The nanobody covered a mixed surface on its target, a LytTr DNA-binding domain-containing protein from Dyadobacter. Short helices and loops presented isoleucine, leucine and valine side chains there, interspersed with polar groups, a glutamate and an arginine.

Target sequence: MHPKTSSFARMIDISKKIPLRNKGKLEYLPIENVEHIEAARNYSIIHALNGTNWVSSKTLQAFDDLLNPSSQFLRLHRSYLVNLSLIVDCFYENDSFVVLLRNQKKIRVARRHIKRVRSTVMNVNCT

Starting nanobody: QVQLVESGGGLVQPGGSLRLSCAASGFTFSDYHMYWVRQAPGKGPEWLSHMWAFKGLTKYTDSVKGRFTISRDNAKNTLYLQMNSLKPDDTAVYYCVANDPRNPDIYYWGQGTQVTVSS

Every structure and outcome here was computed, so gains and losses reflect predictions rather than measured affinities. Residues are numbered sequentially along each chain, without an antibody numbering scheme. Each mutation was made in, and compared with, the best design so far, called the current lead.

## Trial 1: Arg102→Met

The nanobody's Arg102, in CDR3, only grazed target Leu49 and Asn50. Replacing it with methionine brought a large predicted gain, and the variant became the current lead. Met102 settled against target Asn50. A flexible, uncharged side chain probably suited this spot better than a charge with no partner.

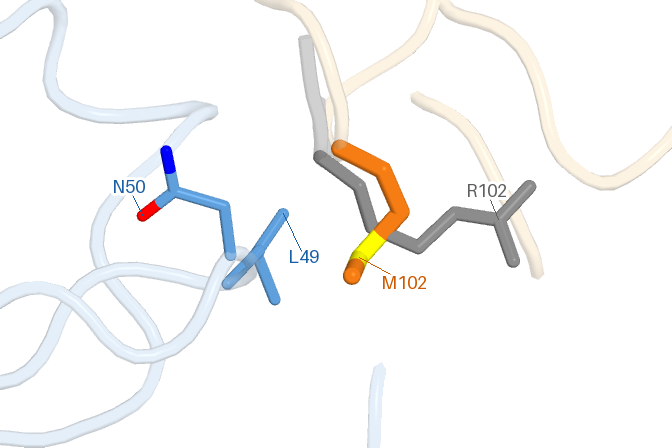
Arg102→Met beside target Leu49 and Asn50, with the old side chain gray, the new one orange and target residues blue. Here and below, any dashes link polar atoms that lie close in one sampled model; the text goes by what most predictions agree on, which may be fewer bonds.

## Trial 2: His33→Asn

His33 in CDR1 lay against target Glu32, hydrogen bonding to its backbone and to target Asn33. The change to asparagine caused a large predicted loss and was dropped. The variant could not be placed reliably on the target, so the reason was uncertain, though the smaller amide may have filled this polar site less well.

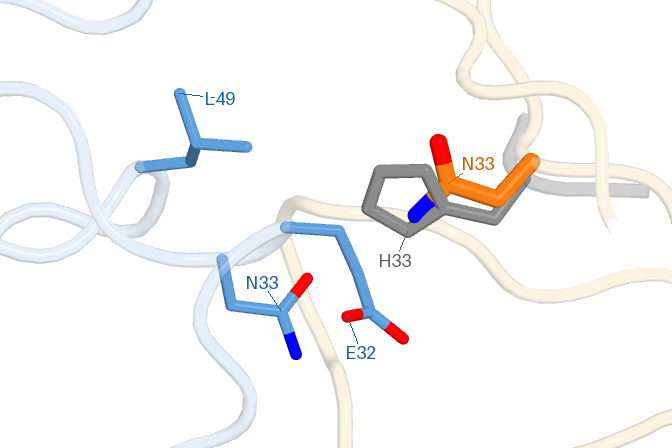
His33→Asn laid onto the earlier design's pose, near target Glu32, Asn33 and Leu49.

## Trial 3: Lys59→Arg

Arginine replaced CDR2's Lys59, which had brushed target Ile14. The prediction hardly moved, and lysine stayed. Arg59 made fuller contact with that isoleucine, but exchanging one long cation for another apparently added little.

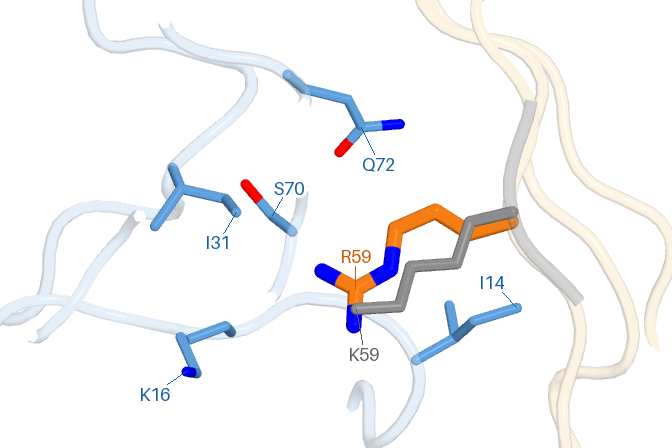
Lys59→Arg among target Ile14, Lys16, Ile31, Ser70 and Gln72.

## Trial 4: Leu57→Phe

Leu57 in CDR2 rested on target Gln72, Leu84 and Ser85. Phenylalanine produced a predicted gain and was carried forward.

The ring kept those contacts and reached target Val124, plausibly covering the partly hydrophobic patch more fully. Elsewhere, nanobody Lys55 gained a hydrogen bond to the backbone of target Ile87. Nanobody His33 lost its backbone bond to target Glu32, and CDR2's Trp52 and Phe54 lost touch with target Asn83 and Leu49, respectively.

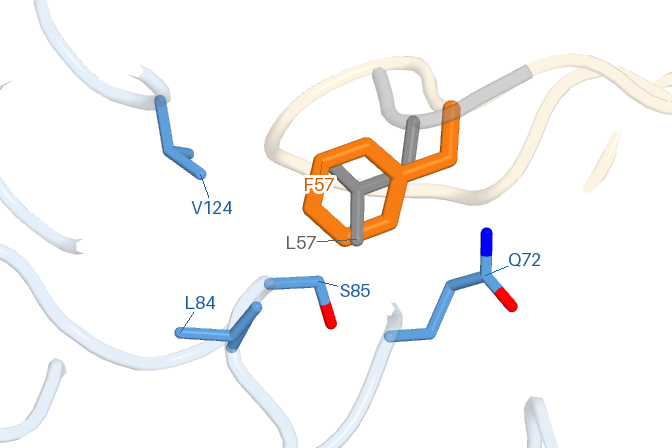
Leu57→Phe with target Gln72, Leu84, Ser85 and Val124.

## Trial 5: Ile106→Ala

Ile106 in CDR3, which had no consistent target contact, was trimmed to alanine. Neither a gain nor a loss was predicted, so the current lead stood. Alanine found no partner either, suggesting that bulk here mattered little.

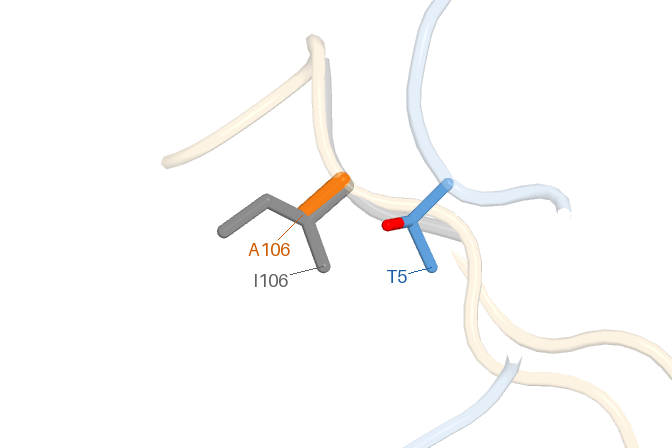
Ile106→Ala with target Thr5.

## Trial 6: Tyr108→Thr

Threonine took the place of Tyr108, another CDR3 residue without a lasting target contact. The predicted result was essentially unchanged, and tyrosine was retained. Thr108 did not engage the target, and the ring seemed dispensable to the interface.

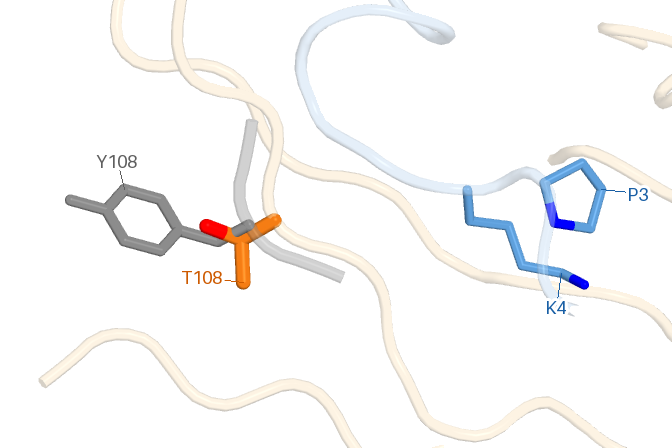
Tyr108→Thr with target Pro3 and Lys4.

## Trial 7: Lys55→Thr

Lys55 in CDR2 ran along target Ser85 and Val124 and hydrogen bonded to Asn125 and the Ile87 backbone. A large predicted loss followed its mutation to threonine, which was discarded. No dependable binding pose emerged. A short, branched, neutral side chain probably could not reach the acceptors that lysine had served.

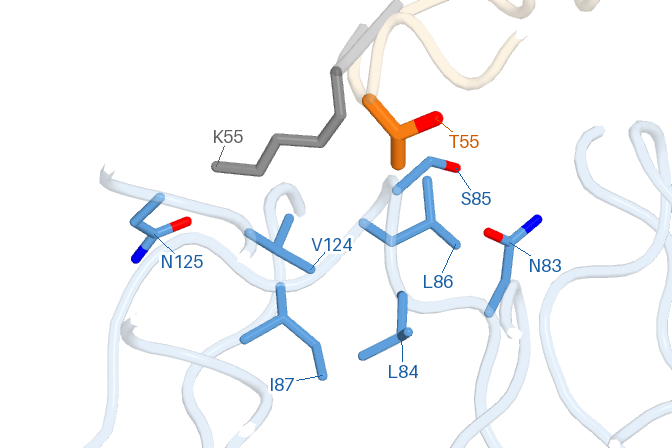
Lys55→Thr laid onto the earlier design's pose, near target Ser85, Ile87, Val124 and Asn125.

## Trial 8: His33→Asn

This mutation was tried again, now alongside Phe57. In the current lead, nanobody His33 touched target Glu32 and hydrogen bonded to target Asn33. The result was a predicted loss, and histidine remained.

Asparagine preserved both interactions, and the backbones of nanobody Ala53 and Lys55 gained hydrogen bonds to target Ser85. The contacts therefore did not explain the loss.

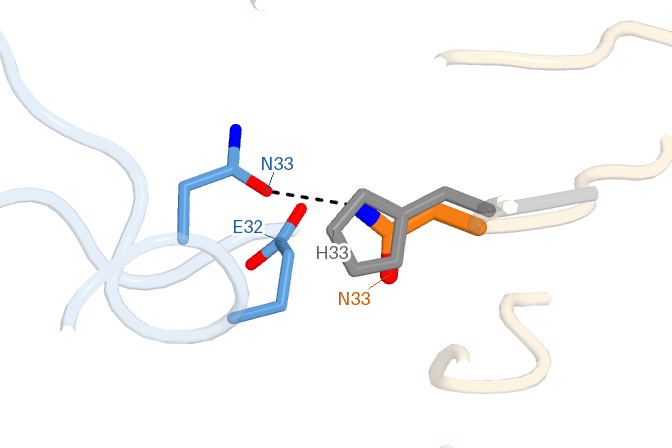
His33→Asn beside target Glu32 and Asn33.

## Trial 9: Tyr107→Asp

Tyr107 in CDR3 leaned on target Ile12. Aspartate in its place gave a large predicted loss and was not kept. The modelled complex had no reliable arrangement. One likely difficulty was the cost of drawing a carboxylate out of water beside a hydrophobic surface.

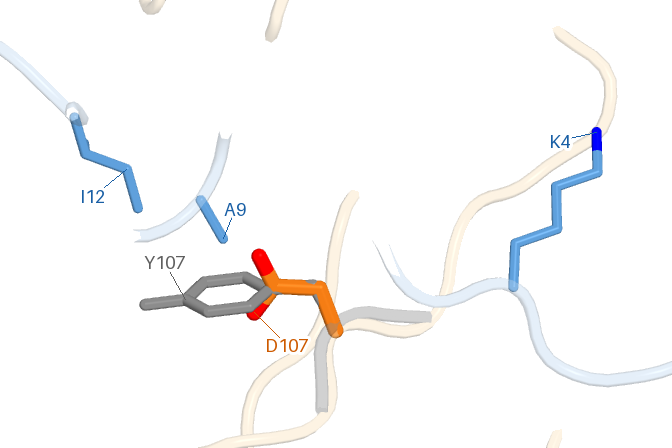
Tyr107→Asp laid onto the earlier design's pose, near target Lys4, Ala9 and Ile12.

## Trial 10: Pro101→Trp

CDR3's Pro101, which sat against target Leu49, became tryptophan. The predicted loss was large, leaving the current lead in place. Trp101 touched both Leu49 and Asn50 of the target, so contacts alone offered no explanation. Proline may have held the loop in a useful shape, or the indole may have been too bulky.

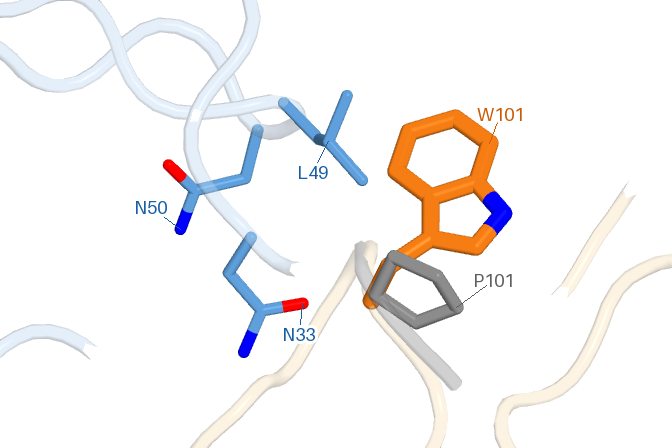
Pro101→Trp with target Asn33, Leu49 and Asn50.

## Trial 11: Phe57→Trp

Nanobody Phe57 covered target Gln72, Leu84, Ser85 and Val124. Enlarging it to tryptophan left the prediction about level, and phenylalanine stayed.

Trp57 covered the same residues, suggesting that phenylalanine was already large enough. New hydrogen bonds from nanobody His33 to the target's Glu32 backbone and from nanobody Asn99 to target Asn33 brought no net benefit, nor did contact between nanobody Met102 and target Leu49.

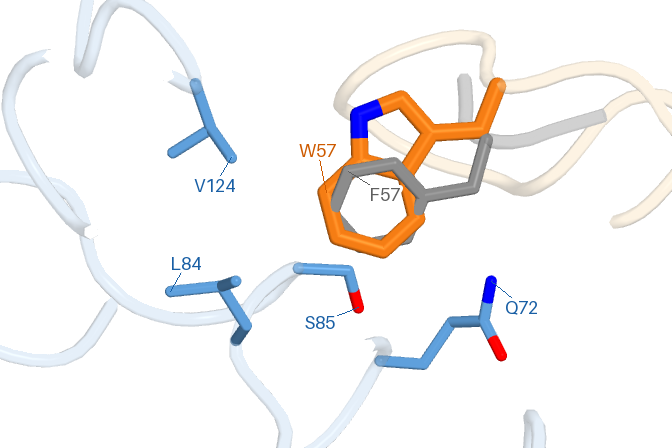
Phe57→Trp with target Gln72, Leu84, Ser85 and Val124.

## Trial 12: Lys55→His

Histidine replaced nanobody Lys55, which contacted target Ser85 and Val124 and bonded to Asn125 and the Ile87 backbone. This variant was set aside after a large predicted loss.

His55 kept all of these except the Asn125 bond. Farther away, nanobody Tyr35 and Trp47 parted from target Ile14, and Tyr35 lost a hydrogen bond to target Glu32. The shorter, mostly neutral histidine probably lacked the necessary reach or charge.

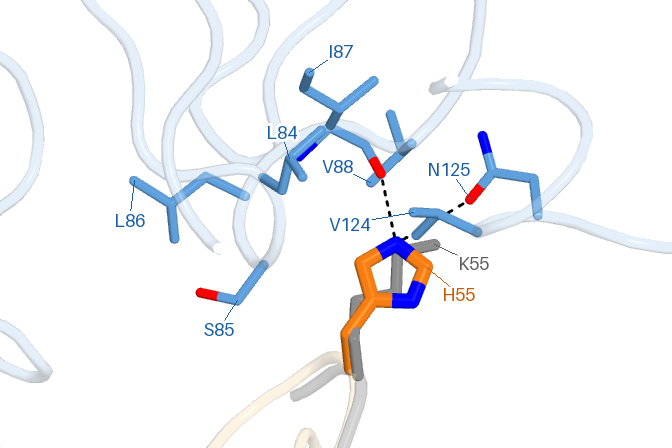
Lys55→His near target Ser85, Ile87, Val124 and Asn125.

## Trial 13: Tyr35→Glu

Tyr35 in CDR1 touched target Ile14 and hydrogen bonded to target Glu32. With glutamate came a large predicted loss, and the current lead was unchanged. The variant's position on the target could not be predicted with confidence. Removing the ring and putting an acid near the target's glutamate were both plausible causes.

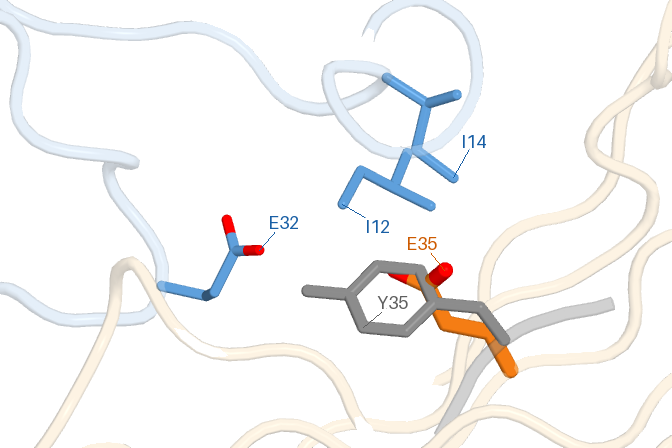
Tyr35→Glu with target Ile12, Ile14 and Glu32.

## Trial 14: Tyr35→Asp

The same tyrosine, partner to target Ile14 and Glu32, was changed to aspartate. A predicted loss ruled it out. Asp35 only skimmed target Ile12, while nanobody His50 gained a hydrogen bond to target Glu32 and nanobody Trp109 met target Phe8. Neither acid appeared able to replace a neutral aromatic ring here.

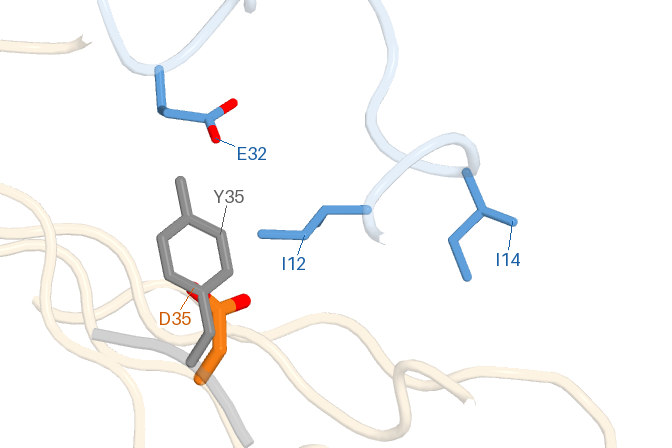
Tyr35→Asp with target Ile12, Ile14 and Glu32.

## Trial 15: His50→Met

His50 in CDR2 lay against target Ile14 and Glu32. Methionine yielded a predicted gain and became part of the current lead.

Met50 touched the same residues, and nanobody Tyr35 lost its hydrogen bond to target Glu32, so the contacts did not account for the gain. A pliable, nonpolar chain may simply have fitted the isoleucine better.

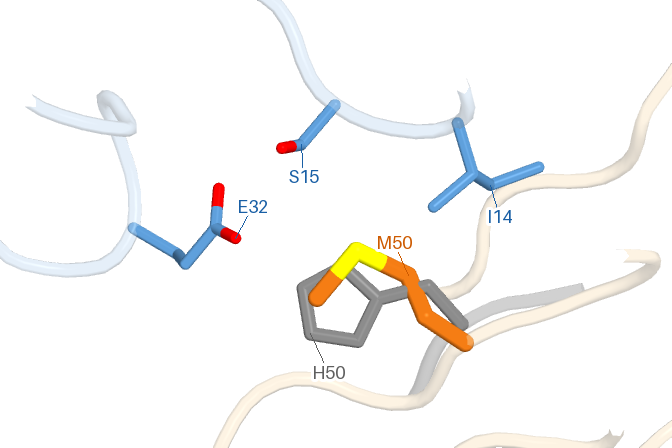
His50→Met with target Ile14, Ser15 and Glu32.

## Trial 16: Lys55→Arg

Nanobody Lys55, still engaging target Ser85, Ile87, Val124 and Asn125, was exchanged for arginine. No appreciable change was predicted, and lysine was kept.

Arg55 preserved those interactions and added a hydrogen bond to the backbone of target Leu84. Nanobody Trp52 picked up target Phe73, while nanobody Phe57 released target Val124. Set beside threonine and histidine, arginine suggested that this site favored a long, positively charged donor.

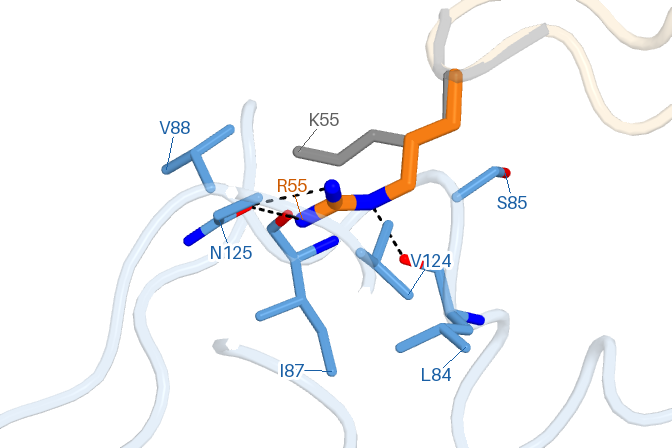
Lys55→Arg near target Leu84, Ser85, Ile87, Val124 and Asn125.

## Trial 17: Tyr107→Met

Nanobody Tyr107 now rested on target Phe8 and Ile12. Substituting methionine made little predicted difference and was not carried forward. Met107 held no consistent target contact, while nanobody Tyr35 regained its bond to target Glu32. The earlier loss with aspartate at position 107 thus probably owed more to charge than to the missing ring.

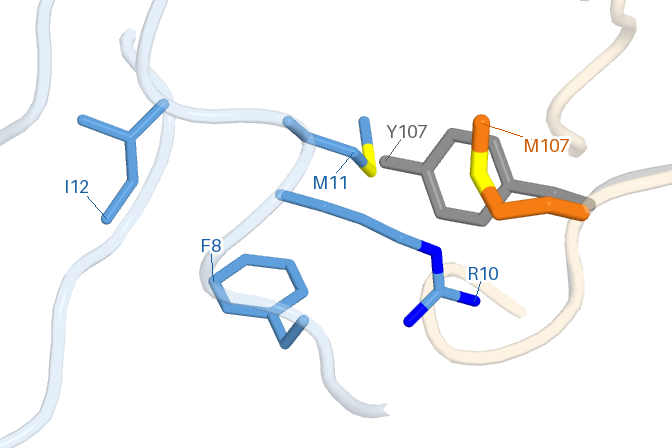
Tyr107→Met with target Phe8, Arg10, Met11 and Ile12.

## Trial 18: Ile106→Val

Nanobody Ile106, still without a regular target partner, was shortened to valine. The variant was predicted to be about equal to the current lead and was not adopted. Val106 also stayed unengaged, although nanobody Trp109 gained contact with target His2. As with alanine, side-chain size seemed unimportant here.

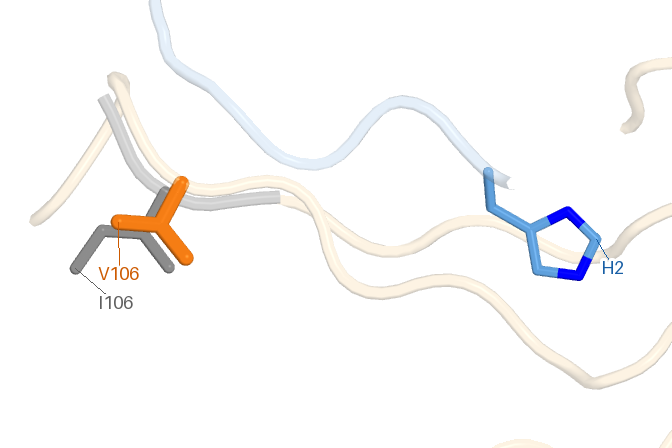
Ile106→Val with target His2.

## What the predictions favored

The best design combined His50→Met, Leu57→Phe and Arg102→Met. It showed a large predicted gain over the start and a confidently modelled interface.

Final nanobody: QVQLVESGGGLVQPGGSLRLSCAASGFTFSDYHMYWVRQAPGKGPEWLSMMWAFKGFTKYTDSVKGRFTISRDNAKNTLYLQMNSLKPDDTAVYYCVANDPMNPDIYYWGQGTQVTVSS

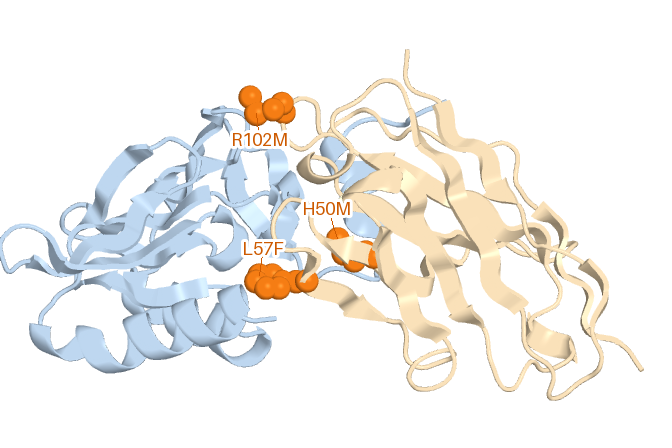
The final complex, with the target pale blue, the nanobody pale orange and the side chains that differ from the start as orange spheres.

In CDR2, the predictions favored a long cation at position 55, reaching target Asn125 and the Ile87 backbone, an aromatic ring at 57 over target Leu84 and Val124, and methionine at 50 beside target Ile14. In CDR1 they favored His33 and Tyr35, facing the target's Glu32, Asn33 and Ile14. In CDR3 they favored Pro101 and an uncharged Met102 against target Leu49 and Asn50. Nanobody Trp47, Trp52 and Phe54 also lined the interface, and its Asp31 formed a salt bridge with target Arg102, but these positions went untested.

The predictions disfavored acids at nanobody positions 35 and 107, shorter neutral residues at 55, asparagine at 33 and tryptophan at 101, and were indifferent to the changes tried at 59, 106 and 108. Added contacts alone did not ensure a predicted gain. What this surface appeared to reward was nonpolar side chains fitted around a preserved set of polar anchors.